# Designing a minibinder for a bacterial PIN domain protein

Our target is a bacterial PIN domain-containing protein.

Target sequence: MTMKVYLDNCCYNRPYDDQNYLSISLETQAKLLVQLLIKEKHLELASSFILDYENSCNPYMDRKTAIKNFLNDNVSDYVCSEKSEEVITKAEIVMATGVKMKDSCHIVCAEMMKCDYLLSTDKGMLKYKSDTLKLLNPIEFIDLLNGGNKNDD

Starting binder: DDRKRQFKTAVKLLNIAIKIVKENGFTEETIPFMIRTFKLMAKLAESKEELKEMLQIGKKWYPLSVEYGFDDFIEEVYKIAIERAEELKKKDN

Predicted starting complex, target first:
Amino acid sequence: MTMKVYLDNCCYNRPYDDQNYLSISLETQAKLLVQLLIKEKHLELASSFILDYENSCNPYMDRKTAIKNFLNDNVSDYVCSEKSEEVITKAEIVMATGVKMKDSCHIVCAEMMKCDYLLSTDKGMLKYKSDTLKLLNPIEFIDLLNGGNKNDD
Amino acid sequence: DDRKRQFKTAVKLLNIAIKIVKENGFTEETIPFMIRTFKLMAKLAESKEELKEMLQIGKKWYPLSVEYGFDDFIEEVYKIAIERAEELKKKDN
């Protein structure tokens, strides 16, 4: 069974952050490898109207277009805006733990689609504990994969 | 130590990418991804063991780099690895 992953907006935008910091640069490469694994059908990609709305607000046209094209080409599961009342209602429960509204909506969408992982570079979001969804930095996700380490000879 | 963990992650990224390329071929994205990740791994390498591992990964990468015209990149990475090895020898004295 193929793992299902959801990437939040900060994760998608990591390549445009200051690459002089080694941690940011490594997070960028980890996220780009996740995108490669998705393109090669090793991972299933989930998305939502929340992520589409955030991307539509991106003022940088080249970034907005690159992310939109990747999503259009690869998304296989999606929470649509018709579910907005359910998402917001469930997000209120997540917000009660201290998570901001938009991040809570991402978490709820990923939970509704039964994603295995939500990938984010937002430290505040990553503190949230879900019964069904693992929230990880993309570096942590790559560290869990059974590849490369055992077979790198 | 964060640097040691980061180095191991960079190695893992490259080994997964090399496997994908060998199985499915190159895309416009895989070559620049591998080059950037290799450079990042080189910046992270500090110990003799890490330097040796970097060189071993370079050996896996070298035939692909020649086939696709990345010879100058491999020469740059080789110079970086030699420089790091010389620095480590000075610390051991």

Every structure and outcome here is a model's prediction, plausible but untested by experiment.

## Mutant 1

We begin with K12D, I20V and L40Q. On the binder's first helix, Lys12 touches target Ile142 and Asp143, and Ile20 meets target Leu36 and Leu37. On its second, Leu40 lies against target Ser25 and Gln29.

We classify this mutant as strongly affinity-reducing in the prediction. The model cannot place it reliably. Putting an acid near target Asp143 while trimming hydrophobic surface may be responsible.

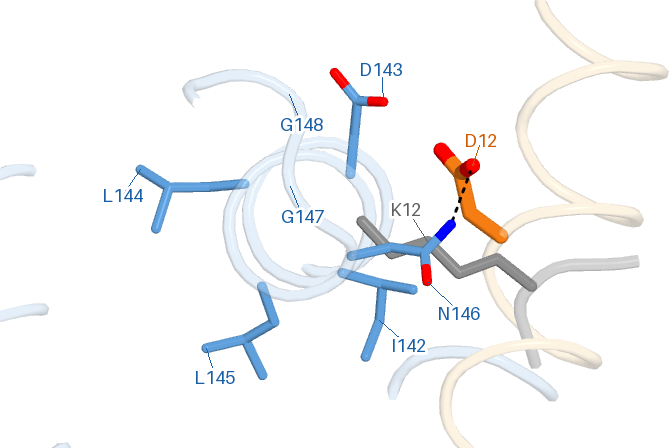
K12D near target Ile142 and Asp143, with the old side chain gray, the new one orange and the target blue. In every panel, a dashed line is a polar contact in that particular model; the text counts only contacts that most of the models share.

## Mutant 2

Back on the starting design, we make Q6E, M54I and I82L. Only Gln6 has a steady contact, with target Leu26.

Incorporating these is predicted to reduce affinity. Glu6 adds target Ser23, while binder Arg36 loses its hydrogen bond to target Gln29. Changes within the binder could matter too.

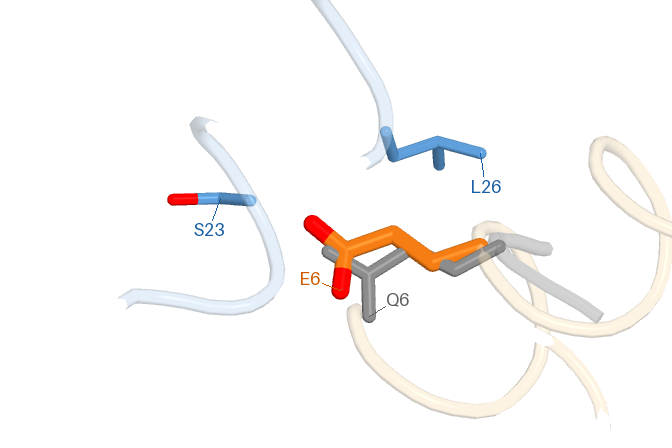
Q6E beside target Ser23 and Leu26.

## Mutant 3

Next come K8R, N15R and K91E. Neither lysine steadily touches the target; Asn15 hydrogen-bonds to target Asp152.

If we introduce these, we see tighter predicted binding, so we carry all three forward. None of the new residues makes a steady contact. Binder Glu23 gains a hydrogen bond to target His42, but other contacts disappear, leaving the improvement unexplained.

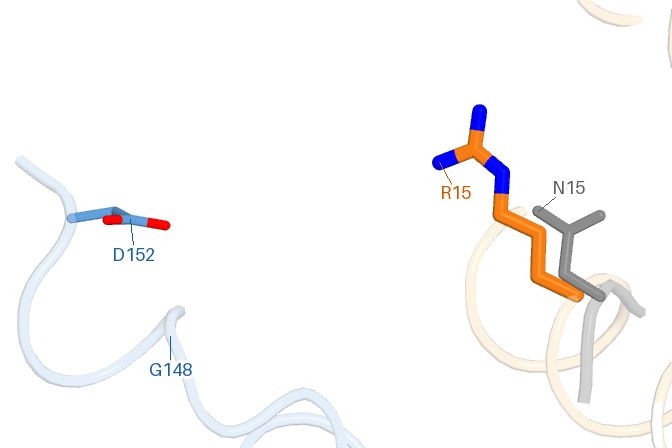
N15R near target Gly148 and Asp152.

## Mutant 4

Now take A17G, F33D and L40S. Ala17 grazes target Leu33, and Leu40 meets target Ser25 and Leu26. Phe33, on the second helix, covers target Gln29, Leu32, Leu33 and Leu36.

These may render the binder far less potent than the best design so far. The pose shifts, Ser40 reaches target Gln19 and Leu22, and Asp33 keeps only target Leu32. A charge probably suits this oily patch poorly.

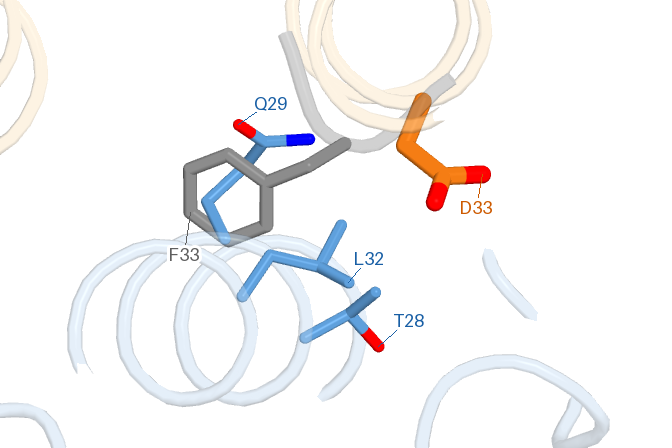
F33D near target Gln29 and Leu32, with the old binder overlaid on the new pose.

## Mutant 5

Consider E23G, E29K and L44F. Glu23 bonds to target His42, Glu29 forms a salt bridge with target Lys39, and Leu44 brushes target Leu22 and Leu26.

The predicted classification is sharply affinity-reducing. No dependable pose emerges. Facing one lysine with another is a plausible cause, and glycine may also weaken the first helix.

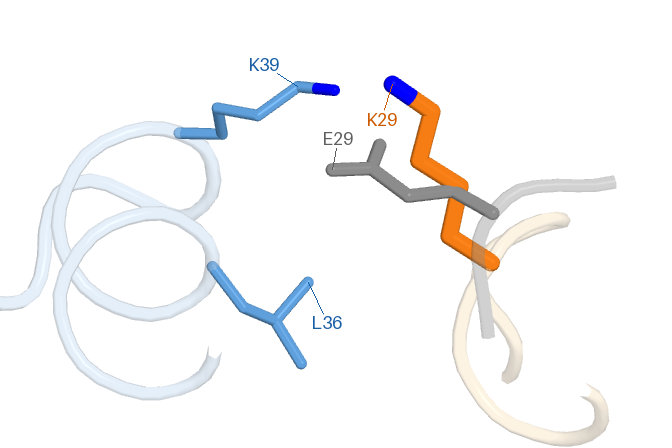
E29K near target Leu36 and Lys39.

## Mutant 6

Here we make I16M, R36L and L40M. Ile16 rests on target Leu33, Arg36 skims target Gln29 and Leu32, and Leu40 meets target Ser25 and Leu26.

Incorporating them is expected to cut affinity substantially. Met16 extends to target Asn146 and Met40 to target Leu22, while hydrogen bonds to target Glu40 and His42 vanish. The longer side chains may unsettle the fit.

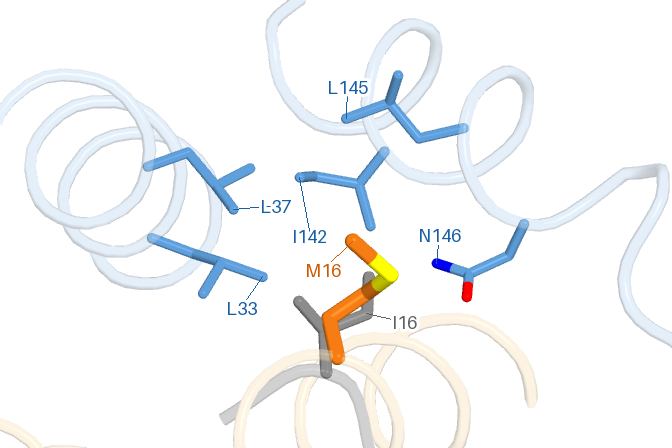
I16M beside target Leu33 and Asn146.

## Mutant 7

I16V, I20L and N24E run along the first helix. Ile16 touches target Leu33, Ile20 touches target Glu40, and Asn24 hydrogen-bonds to that same glutamate.

With these, we see tighter modelled binding, and this becomes the best design so far. Val16 keeps its contact, while Leu20 spreads across target Leu36, Leu37, Glu40 and His42. Glu24 bonds to target His42 despite the nearby acid. Broader packing plausibly helps, though we cannot credit one substitution.

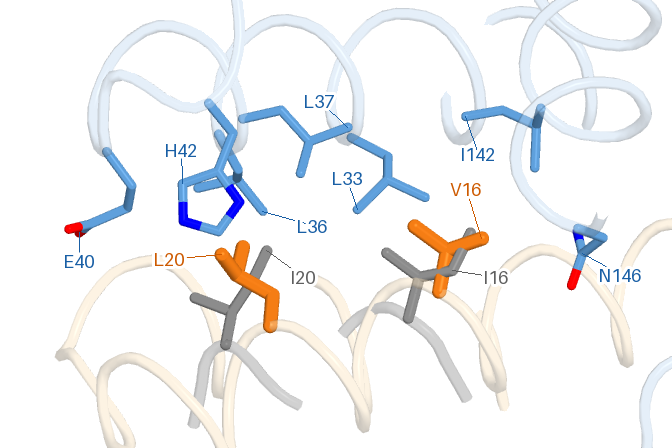
I16V and I20L against target Leu33, Leu36, Leu37, Glu40 and His42.

## Mutant 8

On that design we try R15K, E24Q and T30F. Arg15 now leans on target Asp152, Glu24 contacts target Glu40 and His42, and Thr30 touches target Leu36.

This combination may make the binder much less potent. Lys15 gains a salt bridge to target Asp152, but Gln24 loses the hydrogen bond. Phe30 stays on target Leu36, and its bulk may disturb neighboring Phe33, which leaves target Leu32.

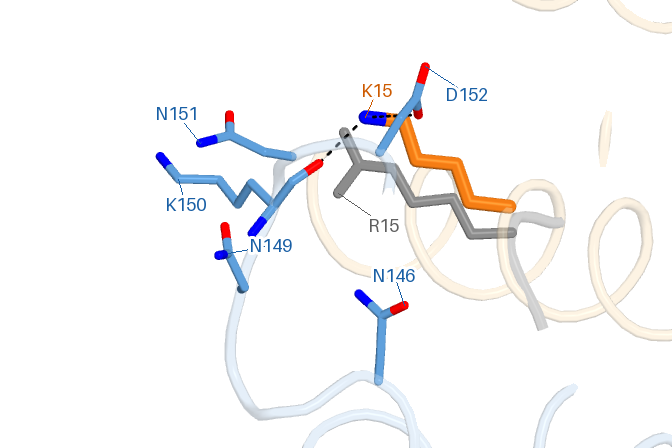
R15K near target Asn146 and Asp152.

## Mutant 9

Next are T9L, R15S and E29V. Thr9 spans target Leu26 and Ile139, Arg15 touches target Asp152, and Glu29 pairs with target Lys39.

We classify this one as markedly affinity-reducing in the model. Leu9 keeps only target Ile139, Ser15 hardly reaches the target, and Val29 settles on target Leu36. The missing salt bridge probably contributes.

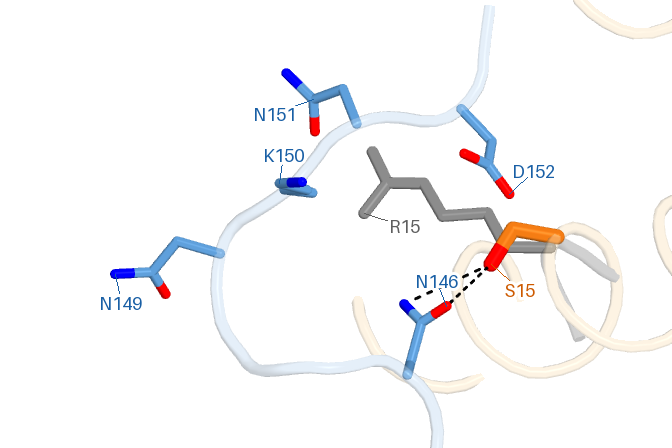
R15S near target Asn146 and Asp152.

## Mutant 10

We turn to T27K, E29Y and R36T. Thr27, in a loop, grazes target Glu40. Glu29 pairs with target Lys39, and Arg36 hydrogen-bonds to target Gln19 and Gln29.

Incorporating these is predicted to lower affinity. Lys27 touches target Glu40, Tyr29 meets target Leu36, and Thr36 loses both hydrogen bonds. Again, packing at position 29 seems a poor exchange for charge pairing.

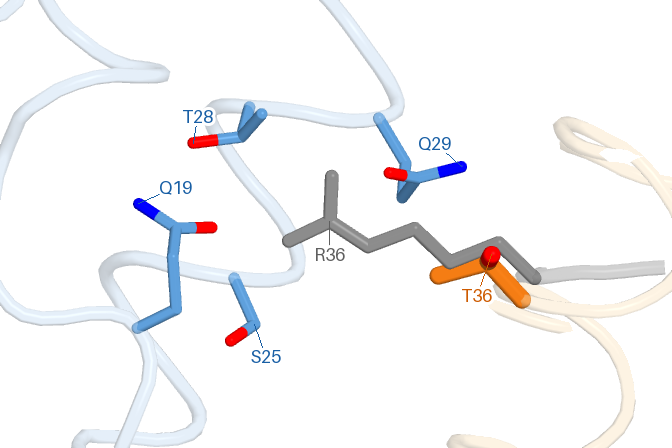
R36T near target Gln19 and Gln29.

## Mutant 11

Now we have E24D, E29K and L40I. Glu24 bonds to target His42, Glu29 pairs with target Lys39, and Leu40 touches target Ser25.

If we introduce these, we expect looser binding. Asp24 preserves its bond, and Ile40 adds target Leu26 and Gln29. But Lys29 sits close to target Lys39, making repulsion a likely factor.

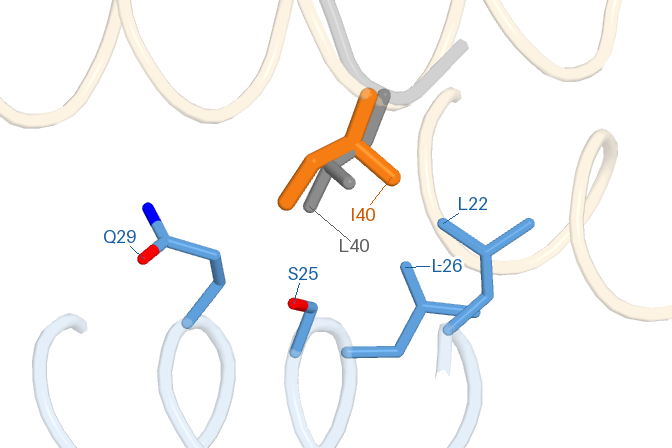
L40I beside target Ser25, Leu26 and Gln29.

## Mutant 12

Consider K12H, T27K and R36Q. Lys12 forms a salt bridge with target Asp143 and contacts target Asn146. Thr27 skims target Glu40, and Arg36 bonds to target Gln19 and Gln29.

These may leave the binder less potent than the best design so far. Lys27 adds little, and Gln36 loses both bonds. His12, usually uncharged, offers target Asp143 only a hydrogen bond, probably a weaker attachment.

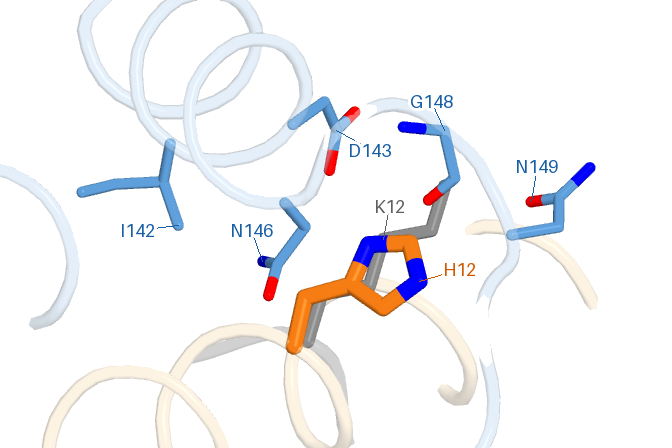
K12H beside target Asp143 and Asn146.

## Mutant 13

E29Q, F33L and L44I all lie on the second helix. Glu29 pairs with target Lys39, Phe33 covers target Gln29 and three leucines, and Leu44 brushes target Leu22 and Leu26.

The computed classification is strongly affinity-reducing. Ile44 settles on target Leu22, but binder Gln29 forms no salt bridge and Leu33 covers less than the ring did. Both losses plausibly count.

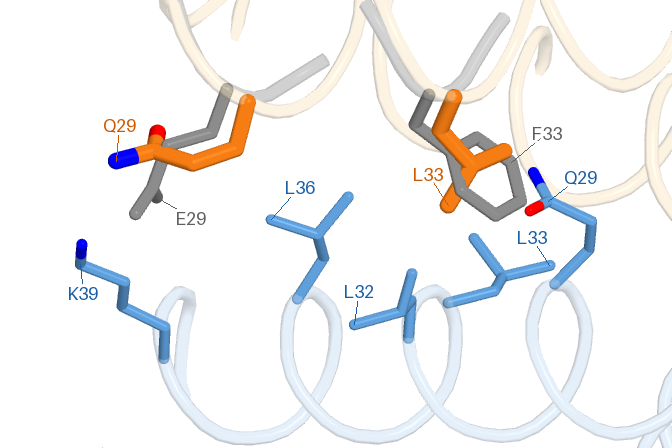
F33L and E29Q facing target Gln29, Leu32, Leu33, Leu36 and Lys39.

## Mutant 14

Here are A17G, R36N and L44A. Ala17 and Leu44 only graze target leucines, while Arg36 bonds to target Gln19 and Gln29.

Incorporating them is predicted to leave affinity about unchanged, and we do not keep them. Gly17 and Ala44 remain marginal, and Asn36 loses both hydrogen bonds. Those bonds appear dispensable, although new packing on target Leu22 and Leu36 may compensate.

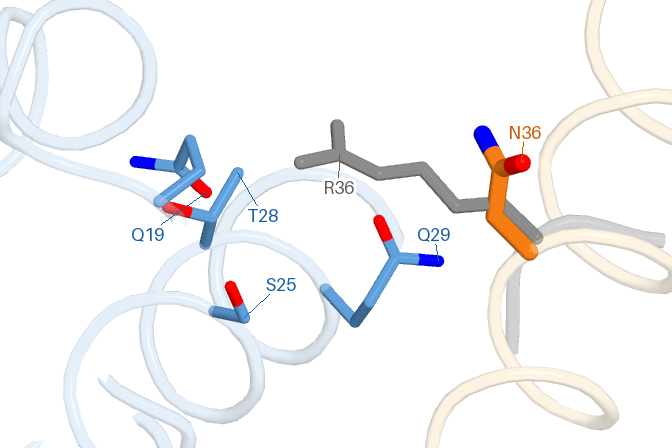
R36N near target Gln19 and Gln29.

## Mutant 15

We move to Q6M, K12T and V16H. Gln6 touches target Leu26, Lys12 pairs with target Asp143, and Val16 rests on target Leu33.

With these, we see looser predicted binding. Met6 adds target Leu22, and His16 reaches target Ile142 and Leu145. Thr12 loses the salt bridge, however, and binder Leu20 leaves target Leu37 and His42. Those losses may outweigh the gains.

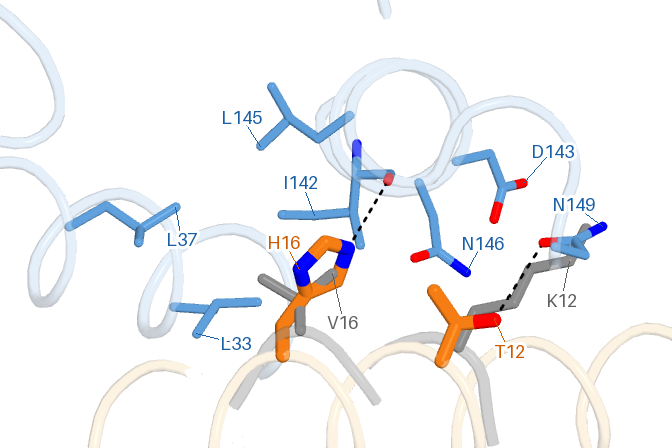
V16H and K12T near target Leu33, Ile142, Asp143 and Leu145.

## Mutant 16

Take L20R, E24R and T30D. Leu20 spans target Leu36, Leu37, Glu40 and His42. Glu24 contacts the latter two, and Thr30 touches target Leu36.

These may render the binder about equally potent, so the best design so far stands. Both arginines form salt bridges with target Glu40, while Arg20 and Asp30 largely give up target Leu36. Better charge pairing may offset poorer packing.

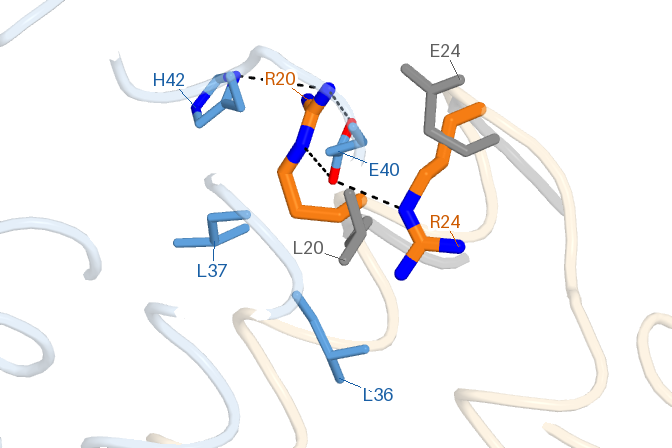
L20R and E24R near target Leu36, Leu37, Glu40 and His42.

## Mutant 17

Now we make E24V, F33T and R36T. Glu24 bonds to target His42, Phe33 covers the target's leucine patch, and Arg36 bonds to target Gln19 and Gln29.

We classify this mutant as heavily affinity-reducing in the prediction. Val24 and Thr36 lose those hydrogen bonds, and Thr33 scarcely reaches the patch. Losing the ring is probably a major cost.

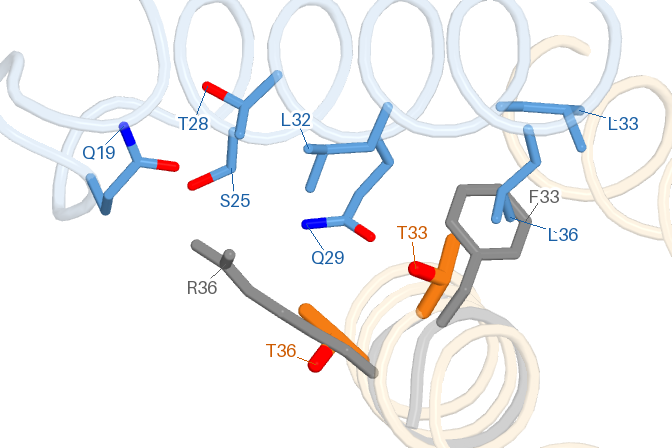
F33T and R36T facing target Gln19, Gln29, Leu32, Leu33 and Leu36.

## What this target wants

The best design overall is mutant 7, which carries K8R, N15R, I16V, I20L, N24E and K91E. It is predicted to bind more tightly than the start, with a confidently modelled interface.

Final binder: DDRKRQFRTAVKLLRVAIKLVKEEGFTEETIPFMIRTFKLMAKLAESKEELKEMLQIGKKWYPLSVEYGFDDFIEEVYKIAIERAEELKKEDN

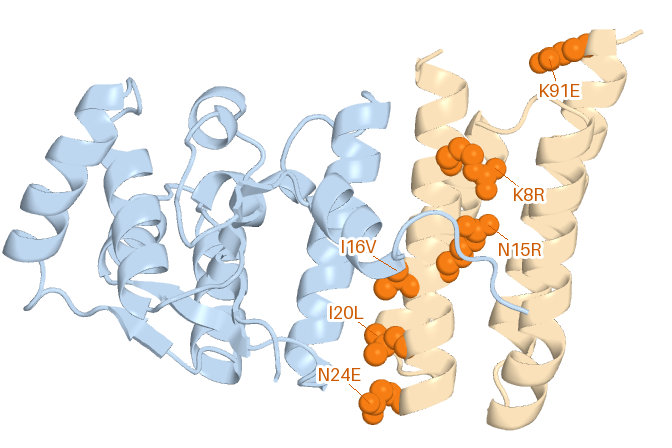
The final complex, with the target pale blue, the binder pale orange and changed side chains as orange spheres.

Since substitutions always came in threes, our lessons are inferences. The predictions favor a hydrophobic center: binder Phe33 over target Leu32, Leu33 and Leu36, a compact Val16 on target Leu33, and Leu20 reaching target Leu36 and Leu37. Binder Thr9 and Leu13 extend that surface to target Ile139 and Ile142.

Around it, they favor two salt bridges, binder Lys12 to target Asp143 and binder Glu29 to target Lys39. They also favor retaining binder Arg15 and Leu40. Binder Glu24 can bond to target His42, although arginines at positions 20 and 24 fare comparably, and Arg36 appears replaceable in some combinations.

What the predictions discourage is shrinking binder Phe33, enlarging position 16, or removing or reversing the charge at position 12 or 29, even when new contacts appear in exchange.